# A nanobody against a Lawsonella Asp23/Gls24 protein

A lone tryptophan sits in a loop at one side of the site considered here, on an Asp23/Gls24 family envelope stress response protein from Lawsonella. Beside it lie a helix bearing hydrophobic side chains and strands that mix charged and nonpolar residues. The binder was a nanobody of 119 residues. All structures and outcomes below came from computation, and no affinity was measured.

Target sequence, possibly a single domain: MTTVPFTLTDDLAAQLAAAVSQVPGVDHLDGGRFGETSTYTPTGIVKGISYDADTRRIRVAIAVRWPHNLIKVAQAVRRALYRGVPVPIDVYINDLVVPAAESHT

Starting nanobody: QVKLQESGGGLVQPGGSLRLSCASSVPVSSFSVVGWYRQAPGKQRELVAGISSRGNTGYADSVKGRFTISRDDAKNTVFLQMNSLTTEDTAVYYCNAIENVRGILKDYWGQGTQVTVSS

This is the structural model for those sequences.
């Protein structure tokens, strides 16, 4: 049986990152404490997007902006990306971020 | 099987303090975010404070400067220190935790603890 493996190209990783960043409540893509959810490209690192070839799943890791509902934001991220890739997408929440206006003083 | 149990609620006079505890049956370090919510009679449940696994904290404007969220990984407990309490702080307080479980986000809720601020 011959399979054609999915490859997370630099262009696709950048497209997914852009789409994630537009979802309301996403503060930023977050590659984890050790960069474990990142895609290296010739022009830099796409943080918060990675592909696991063994499980054939894309991981998307985000920080959610206070006071958005964490689970609803993650669900919206999954919905925004679902049609753009032929593999399942796992969404992880790595952090909570308070907007600068609420974190001052 | 994750269980959250709130404690520390009660009756307190205006200006007083309470410390709420949220004890977890699993290490609190396994949660990406733990939050305190409250619900007053006739109102929607509102997010009061949150703490991430990285120690980042957020507070609702109505409690900022008066409440402090913290966690103690050794005790598997998240705390909410509530100072300068007013009658508007009267509510049932709930602990909520978010866990990343292999592509599934799970949230867990405690049963709640009553806080009543009255003369």
């Amino acid at each position: 049986m011959t399979t054609v493996p999915f490859t997370l190209t630099d262009d696709l990783a950048a497209q997914l990152a852009a789409a994630v960043s537009q979802v309301p409540g996403v503060d930023h893509l977050d590659g984890g404490r050790f960069g474990e959810t990142s895609t290296y490209t010739p022009t830099g690192i796409v943080k918060g997007i990675s592909y696991d070839a063994d499980t054939r799943r894309i991981r998307v890791a985000i920080a959610v902006r206070w006071p958005h509902n964490l689970i609803k934001v993650a669900q919206a991220v999954r919905r925004a990306l679902y049609r753009g890739v032929p593999v399942p997408i796992d969404v992880y929440i790595n952090d909570l971020v308070v907007p600068a206006a609420e974190s001052h003083t | 099987q994750v269980k959250l149990q709130e404690s520390g609620g009660g009756l307190v006079q205006p200006g007083g303090s309470l410390r709420l505890s949220c004890a977890s049956s699993v290490p609190v370090s396994s949660f990406s975010v733990v939050g305190w919510y409250r619900q007053a009679p006739g109102k929607q449940r509102e997010l009061v404070a949150g703490i991430s696994s990285r120690g980042n904290t957020g507070y609702a404007d109505s409690v900022k400067g008066r409440f402090t969220i913290s966690r103690d990984d050794a005790k598997n407990t998240v705390f909410l220190q509530m100072n300068s309490l007013t009658t508007e702080d009267t509510a049932v307080y709930y602990c909520n935790a978010i866990e990343n479980v292999r592509g599934i986000l799970k949230d867990y809720w405690g049963q709640g603890t009553q806080v009543t601020v009255s003369s």

Numbering is sequential along each chain, rather than by an antibody scheme. Every mutation was made in the nanobody, starting from the running best.

## CDR2 and the surface around target Asp95

The first design changed asparagine 56 to isoleucine, and predicted engagement of the target waned sharply. Asn56, in CDR2, had formed a hydrogen bond with target Asp95. Isoleucine cannot make that bond, but the variant could not be placed reliably on the target, so the cause remained uncertain.

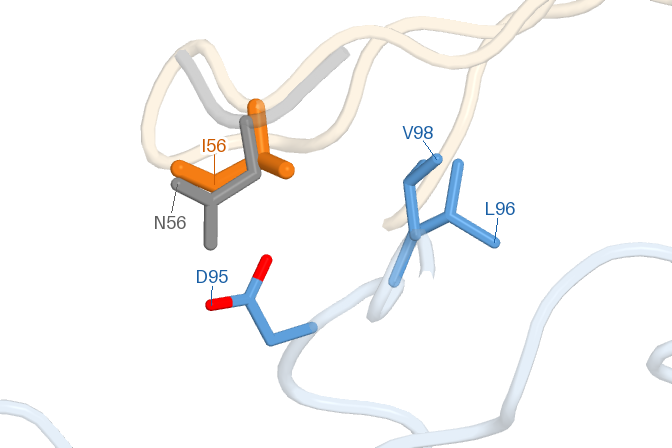
Asparagine 56 to isoleucine near target Asp95, Leu96 and Val98, with the old side chain gray, the new one orange and target residues blue. These views use one predicted model apiece and draw its polar contacts as dashes; some don't hold up in repeat predictions, and the text doesn't count them.

Mutating glycine 50 to glutamine appeared beneficial to predicted binding. The CDR2 glycine had only grazed target Trp66 and Leu96, whereas glutamine lay against Trp66, probably filling unused space beside the ring. Binder Gly103 also gained a main-chain hydrogen bond with target Val91. This design became the running best.

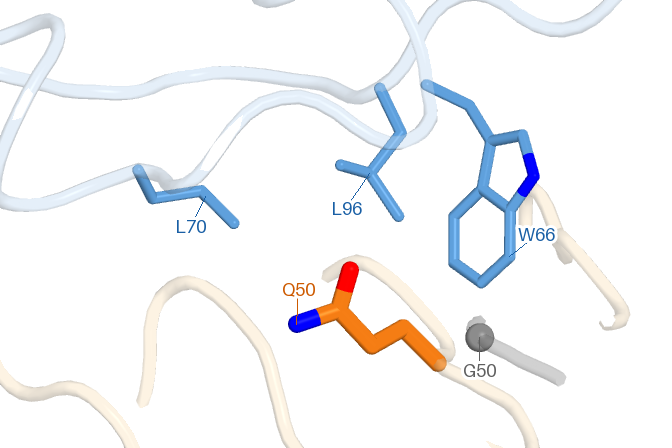
Glycine 50 to glutamine, with target Trp66, Leu70 and Leu96.

What arginine 54 to aspartate did to modelled binding was weaken it greatly. Arg54 had formed salt bridges with target Asp30 and Asp95 while resting against target Arg33 and Asn94. No dependable complex emerged, plausibly because a negative charge now faced the acidic partners of the old arginine.

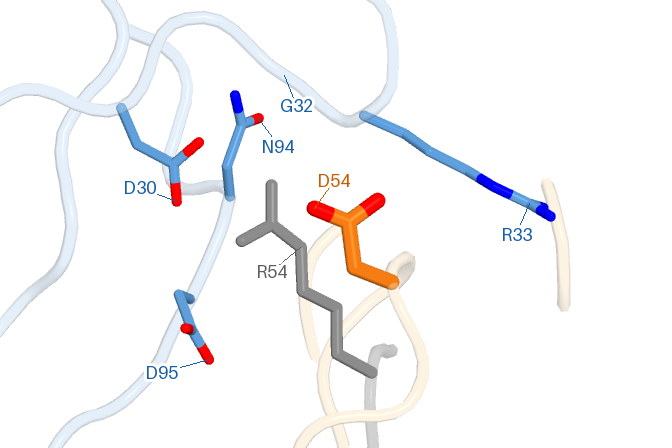
Arginine 54 to aspartate, with target Asp30, Arg33, Asn94 and Asp95.

With asparagine 56 changed to leucine, computed engagement fell steeply. Like isoleucine, leucine could not supply the hydrogen bond to target Asp95, and its greater bulk may have been hard to accommodate. The position of the nanobody was again unresolved.

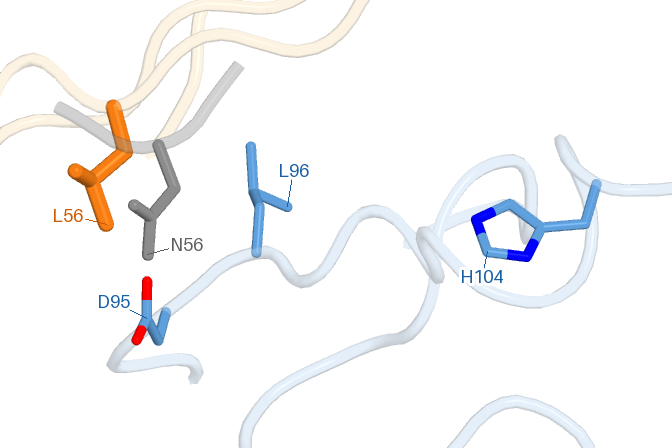
Asparagine 56 to leucine, with target Asp95, Leu96 and His104.

Isoleucine 51 to phenylalanine, asparagine 56 to aspartate and arginine 102 to glutamate together appeared highly detrimental to predicted binding. Ile51 had only brushed target Leu96, and Arg102 in CDR3 had done the same with target Asp90 and Tyr92. Replacing the hydrogen-bonding Asn56 with an acid may have repelled target Asp95, but without a credible complex no single mutation could be blamed.

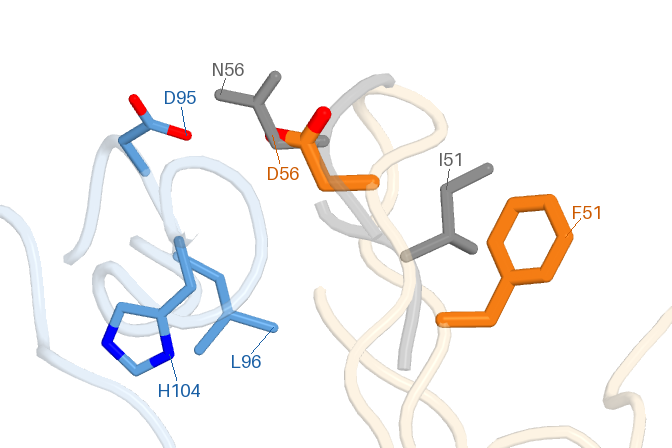
Asparagine 56 to aspartate and isoleucine 51 to phenylalanine, with target Asp95, Leu96 and His104.

The next design combined arginine 54 to glutamine, asparagine 56 to valine and threonine 57 to glutamine, which strengthened predicted binding greatly. Gln54 gave up the salt bridges but still touched target Asp95. Val56 exchanged the hydrogen bond for nonpolar contact with target Leu96, while Gln57, like the threonine, scarcely reached target Val98. In CDR3, Arg102 settled against target Arg57, the Gly103 backbone bonded to target Asp90, and Ile98 lost contact with target Leu70.

The hydrogen bond at position 56 was therefore dispensable in this setting. Valine may have fitted where the larger isoleucine and leucine did not, although its contribution was not isolated. All three mutations entered the running best.

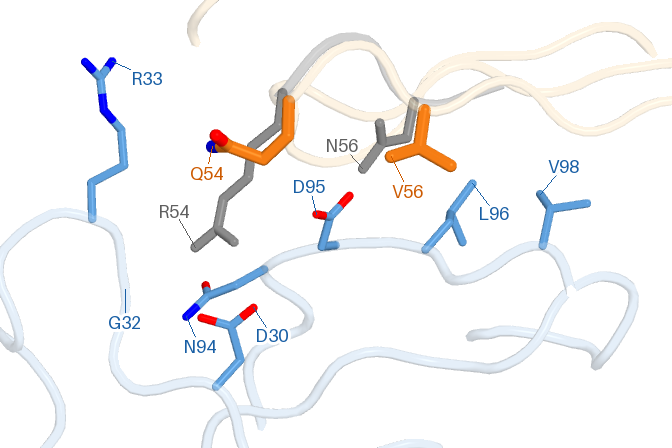
Arginine 54 to glutamine and asparagine 56 to valine, with target Asp30, Arg33, Asp95 and Leu96.

## CDR3 along the target strands and helix

Asparagine 100 to serine, arginine 102 to glutamine and leucine 105 to methionine made expected engagement wane markedly. Asn100 had lain against target Tyr92 and bonded to the backbone of target Ile93. Arg102 had touched target Thr55, Arg57 and Asp90, and Leu105 had nestled among target Ile71, Ala74, Tyr92 and Ile93. Serine may have been too short and methionine too flexible, but the uncertain complex could confirm neither idea.

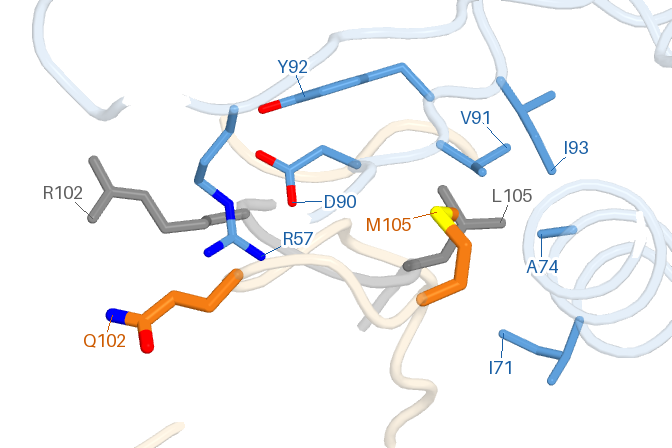
Leucine 105 to methionine and arginine 102 to glutamine, with target Arg57, Ile71, Ala74, Asp90, Tyr92 and Ile93.

Serine 52 to proline, isoleucine 98 to threonine and isoleucine 104 to phenylalanine appeared very harmful to modelled binding. Ser52 had hydrogen-bonded to target Asp95, Ile98 had covered target Ile71, and Ile104 had leaned on target Gln75 and Arg78. No convincing arrangement was found. Proline lacks the serine hydroxyl and threonine offers less nonpolar surface than isoleucine, so several losses may have combined.

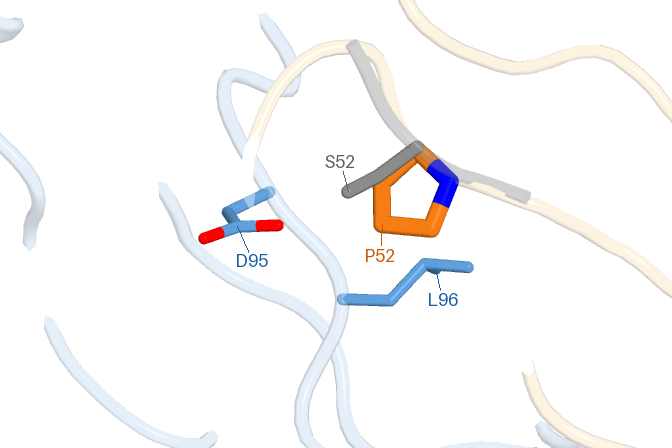
Serine 52 to proline, laid onto the earlier design's pose, with target Asp95 and Leu96.

Changing arginine 102 to tyrosine, glycine 103 to asparagine and leucine 105 to tyrosine greatly weakened predicted binding. The backbone of Gly103 had bonded to target Asp90 and Val91, between the contacts of Arg102 near target Arg57 and those of Leu105 at the target helix. Losing glycine's conformational freedom while adding aromatic rings may have distorted this stretch, though the variant had no trustworthy placement to inspect.

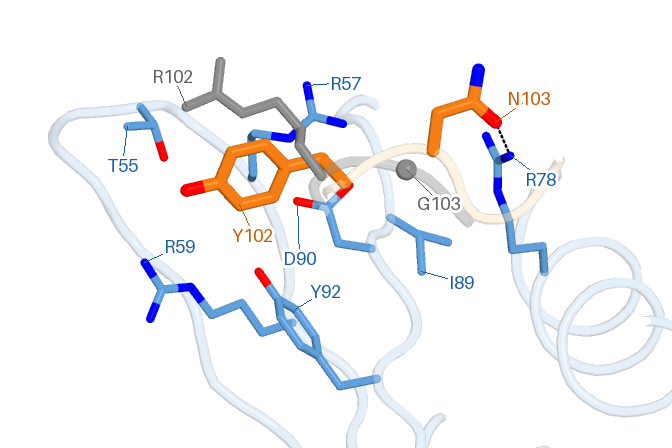
Arginine 102 to tyrosine and glycine 103 to asparagine, with target Arg57, Arg59, Arg78, Asp90 and Tyr92.

For the design carrying serine 52 to glycine, asparagine 100 to alanine and aspartate 107 to histidine, computed engagement dropped heavily. The first two mutations removed the groups that had bonded to target Asp95 and the target Ile93 backbone, and the third altered a contact with target Ile71. Losing polar anchors in both loops could explain why no clear binding mode emerged.

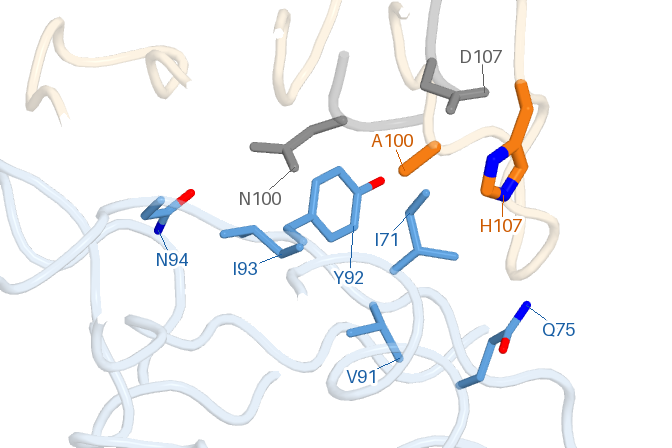
Asparagine 100 to alanine and aspartate 107 to histidine, with target Ile71, Tyr92, Ile93 and Asn94.

Glutamine 54 to arginine, valine 101 to methionine and arginine 102 to aspartate jointly appeared beneficial to predicted binding. Arg54 restored the salt bridges to target Asp30 and Asp95, despite the like charge of target Arg33 nearby. Met101, like valine, hardly touched target Tyr92. Arg102 had sat close to the positive target Arg57, whereas Asp102 formed a salt bridge with target Arg59 and a hydrogen bond with target Tyr92, although it lay near target Asp90. Better charge pairing at either or both positions probably contributed, and this design became the running best.

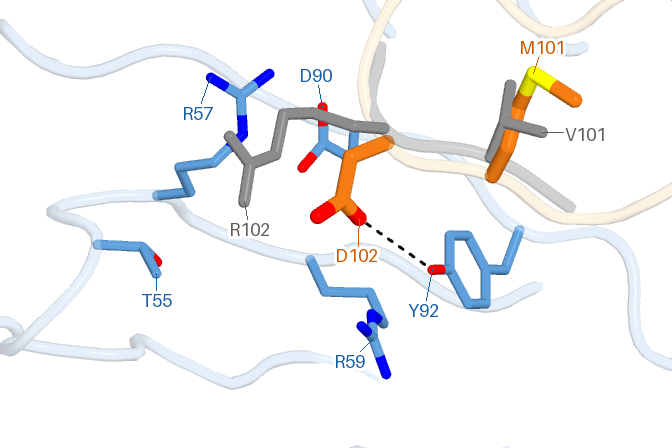
Arginine 102 to aspartate and valine 101 to methionine, with target Arg57, Arg59, Asp90 and Tyr92.

## The Trp66 flank and the charged patches

What valine 33 to proline, glycine 58 to methionine and tyrosine 59 to arginine did to expected binding was weaken it severely. Val33 in CDR1 had rested on target Leu70 and Leu96, while Gly58 and Tyr59 had only skirted target Trp66. Proline may have disturbed that hydrophobic contact, or methionine may have lacked room. The complex was too uncertain to decide.

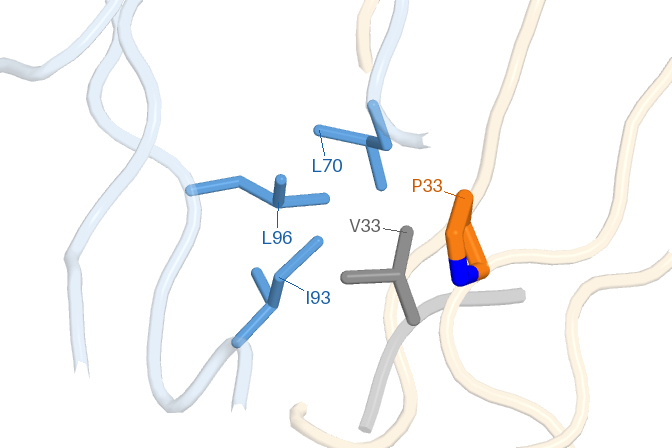
Valine 33 to proline, with target Leu70, Ile93 and Leu96.

Predicted engagement also waned sharply with arginine 54 to tryptophan, tyrosine 59 to arginine and aspartate 102 to isoleucine. Trp54 lay against target Arg33 and Asp95 and bonded to the target Asn94 backbone, but formed no salt bridges. Ile102 touched target Arg57 and lost the polar links to target Arg59 and Tyr92. Binder position 59 stayed peripheral. The new contacts apparently did not compensate for the lost charge pairs.

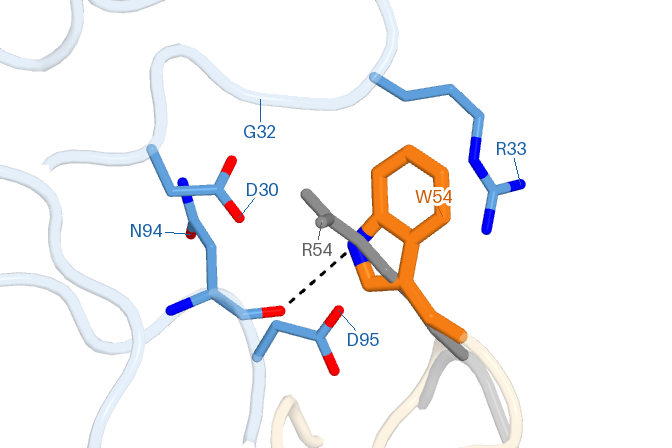
Arginine 54 to tryptophan, with target Asp30, Arg33, Asn94 and Asp95.

Glycine 58 to glutamate, alone, appeared strongly detrimental to modelled binding, and left the nanobody without a well-defined position. The glycine's faint contacts with target Trp66 and Val98 did not explain so large an effect. Together with the earlier methionine variant, the result suggested a need for little bulk or a flexible backbone here.

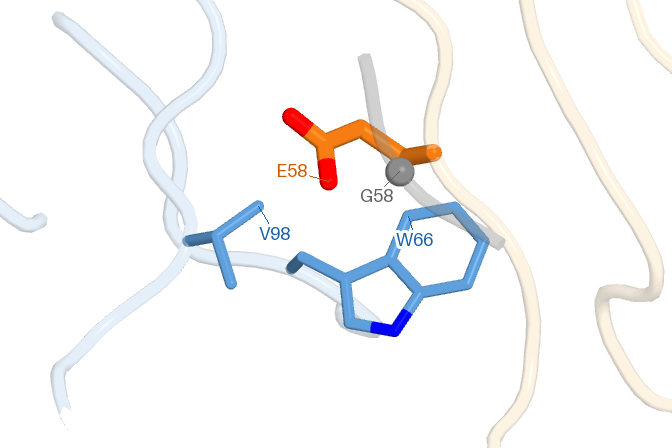
Glycine 58 to glutamate, with target Trp66 and Val98.

Tyrosine 59 to glutamine left predicted binding essentially as it was. Both side chains only grazed target Trp66, which suggested that the tyrosine ring contributed little. Binder Asp102 gained a contact with target Arg57, but the running best kept its tyrosine.

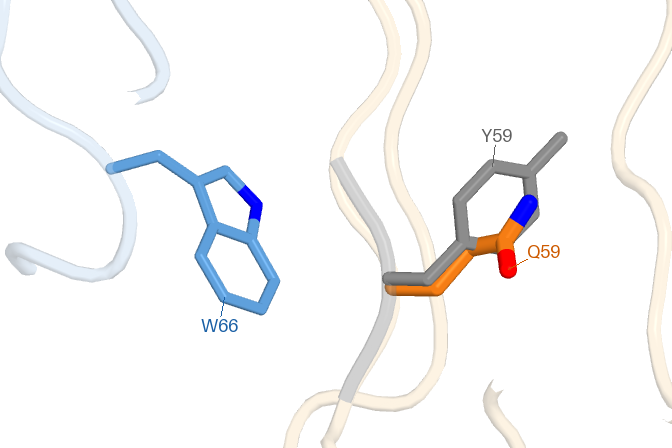
Tyrosine 59 to glutamine, with target Trp66.

With aspartate 102 changed to asparagine, computed engagement declined steeply. The salt bridge to target Arg59 and hydrogen bond to target Tyr92 disappeared, leaving only glancing contacts, and binder Gly103 lost its backbone bond to target Asp90. Because asparagine has nearly the same shape as aspartate, the charge was probably what held this part of CDR3 in place.

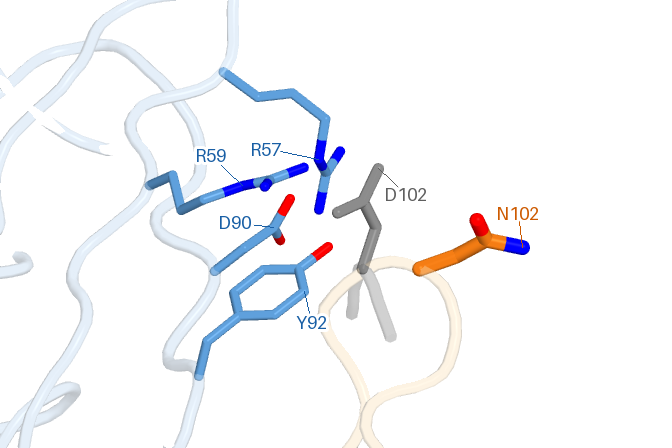
Aspartate 102 to asparagine, with target Arg57, Arg59, Asp90 and Tyr92.

## The complete interface

The best design overall was the one that restored Arg54 and introduced Met101 and Asp102, while retaining Gln50, Val56 and Gln57. Its modelled interface was confident, and its predicted binding far exceeded that of the start.

Final nanobody: QVKLQESGGGLVQPGGSLRLSCASSVPVSSFSVVGWYRQAPGKQRELVAQISSRGVQGYADSVKGRFTISRDDAKNTVFLQMNSLTTEDTAVYYCNAIENMDGILKDYWGQGTQVTVSS

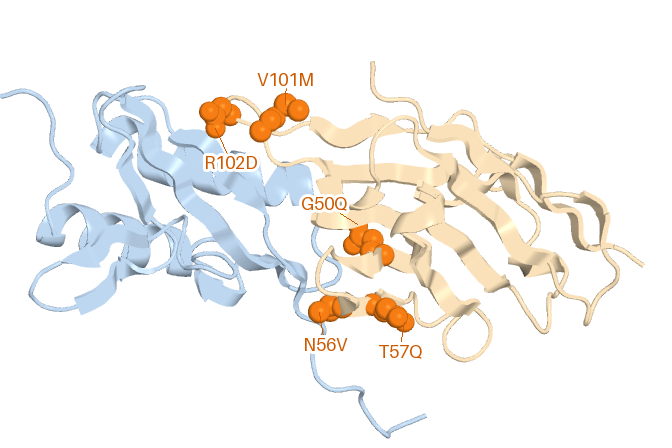
The final complex, with the target pale blue, the binder pale orange and side chains that differ from the start as orange spheres.

The predictions favored charge pairing at separate patches: binder Arg54 against target Asp30 and Asp95, and binder Asp102 against target Arg59. Glutamine was tolerated at 54 in one combination, but aspartate there was strongly disfavored, as was asparagine at 102. They also favored binder Gln50 against target Trp66, and a compact valine at 56 beside target Leu96, with leucine and isoleucine disfavored in the backgrounds tried.

The favored designs kept polar Ser52 and Asn100 and the Gly103 backbone bonded to the target strands, with hydrophobic Val33, Ile98 and Leu105 covering target Leu70, Ile71, Ile93 and Leu96. These binder positions were changed only in groups, so their individual importance remained uncertain. Binder position 59 accepted glutamine, but the predictions favored keeping glycine at 58 and avoiding long side chains there.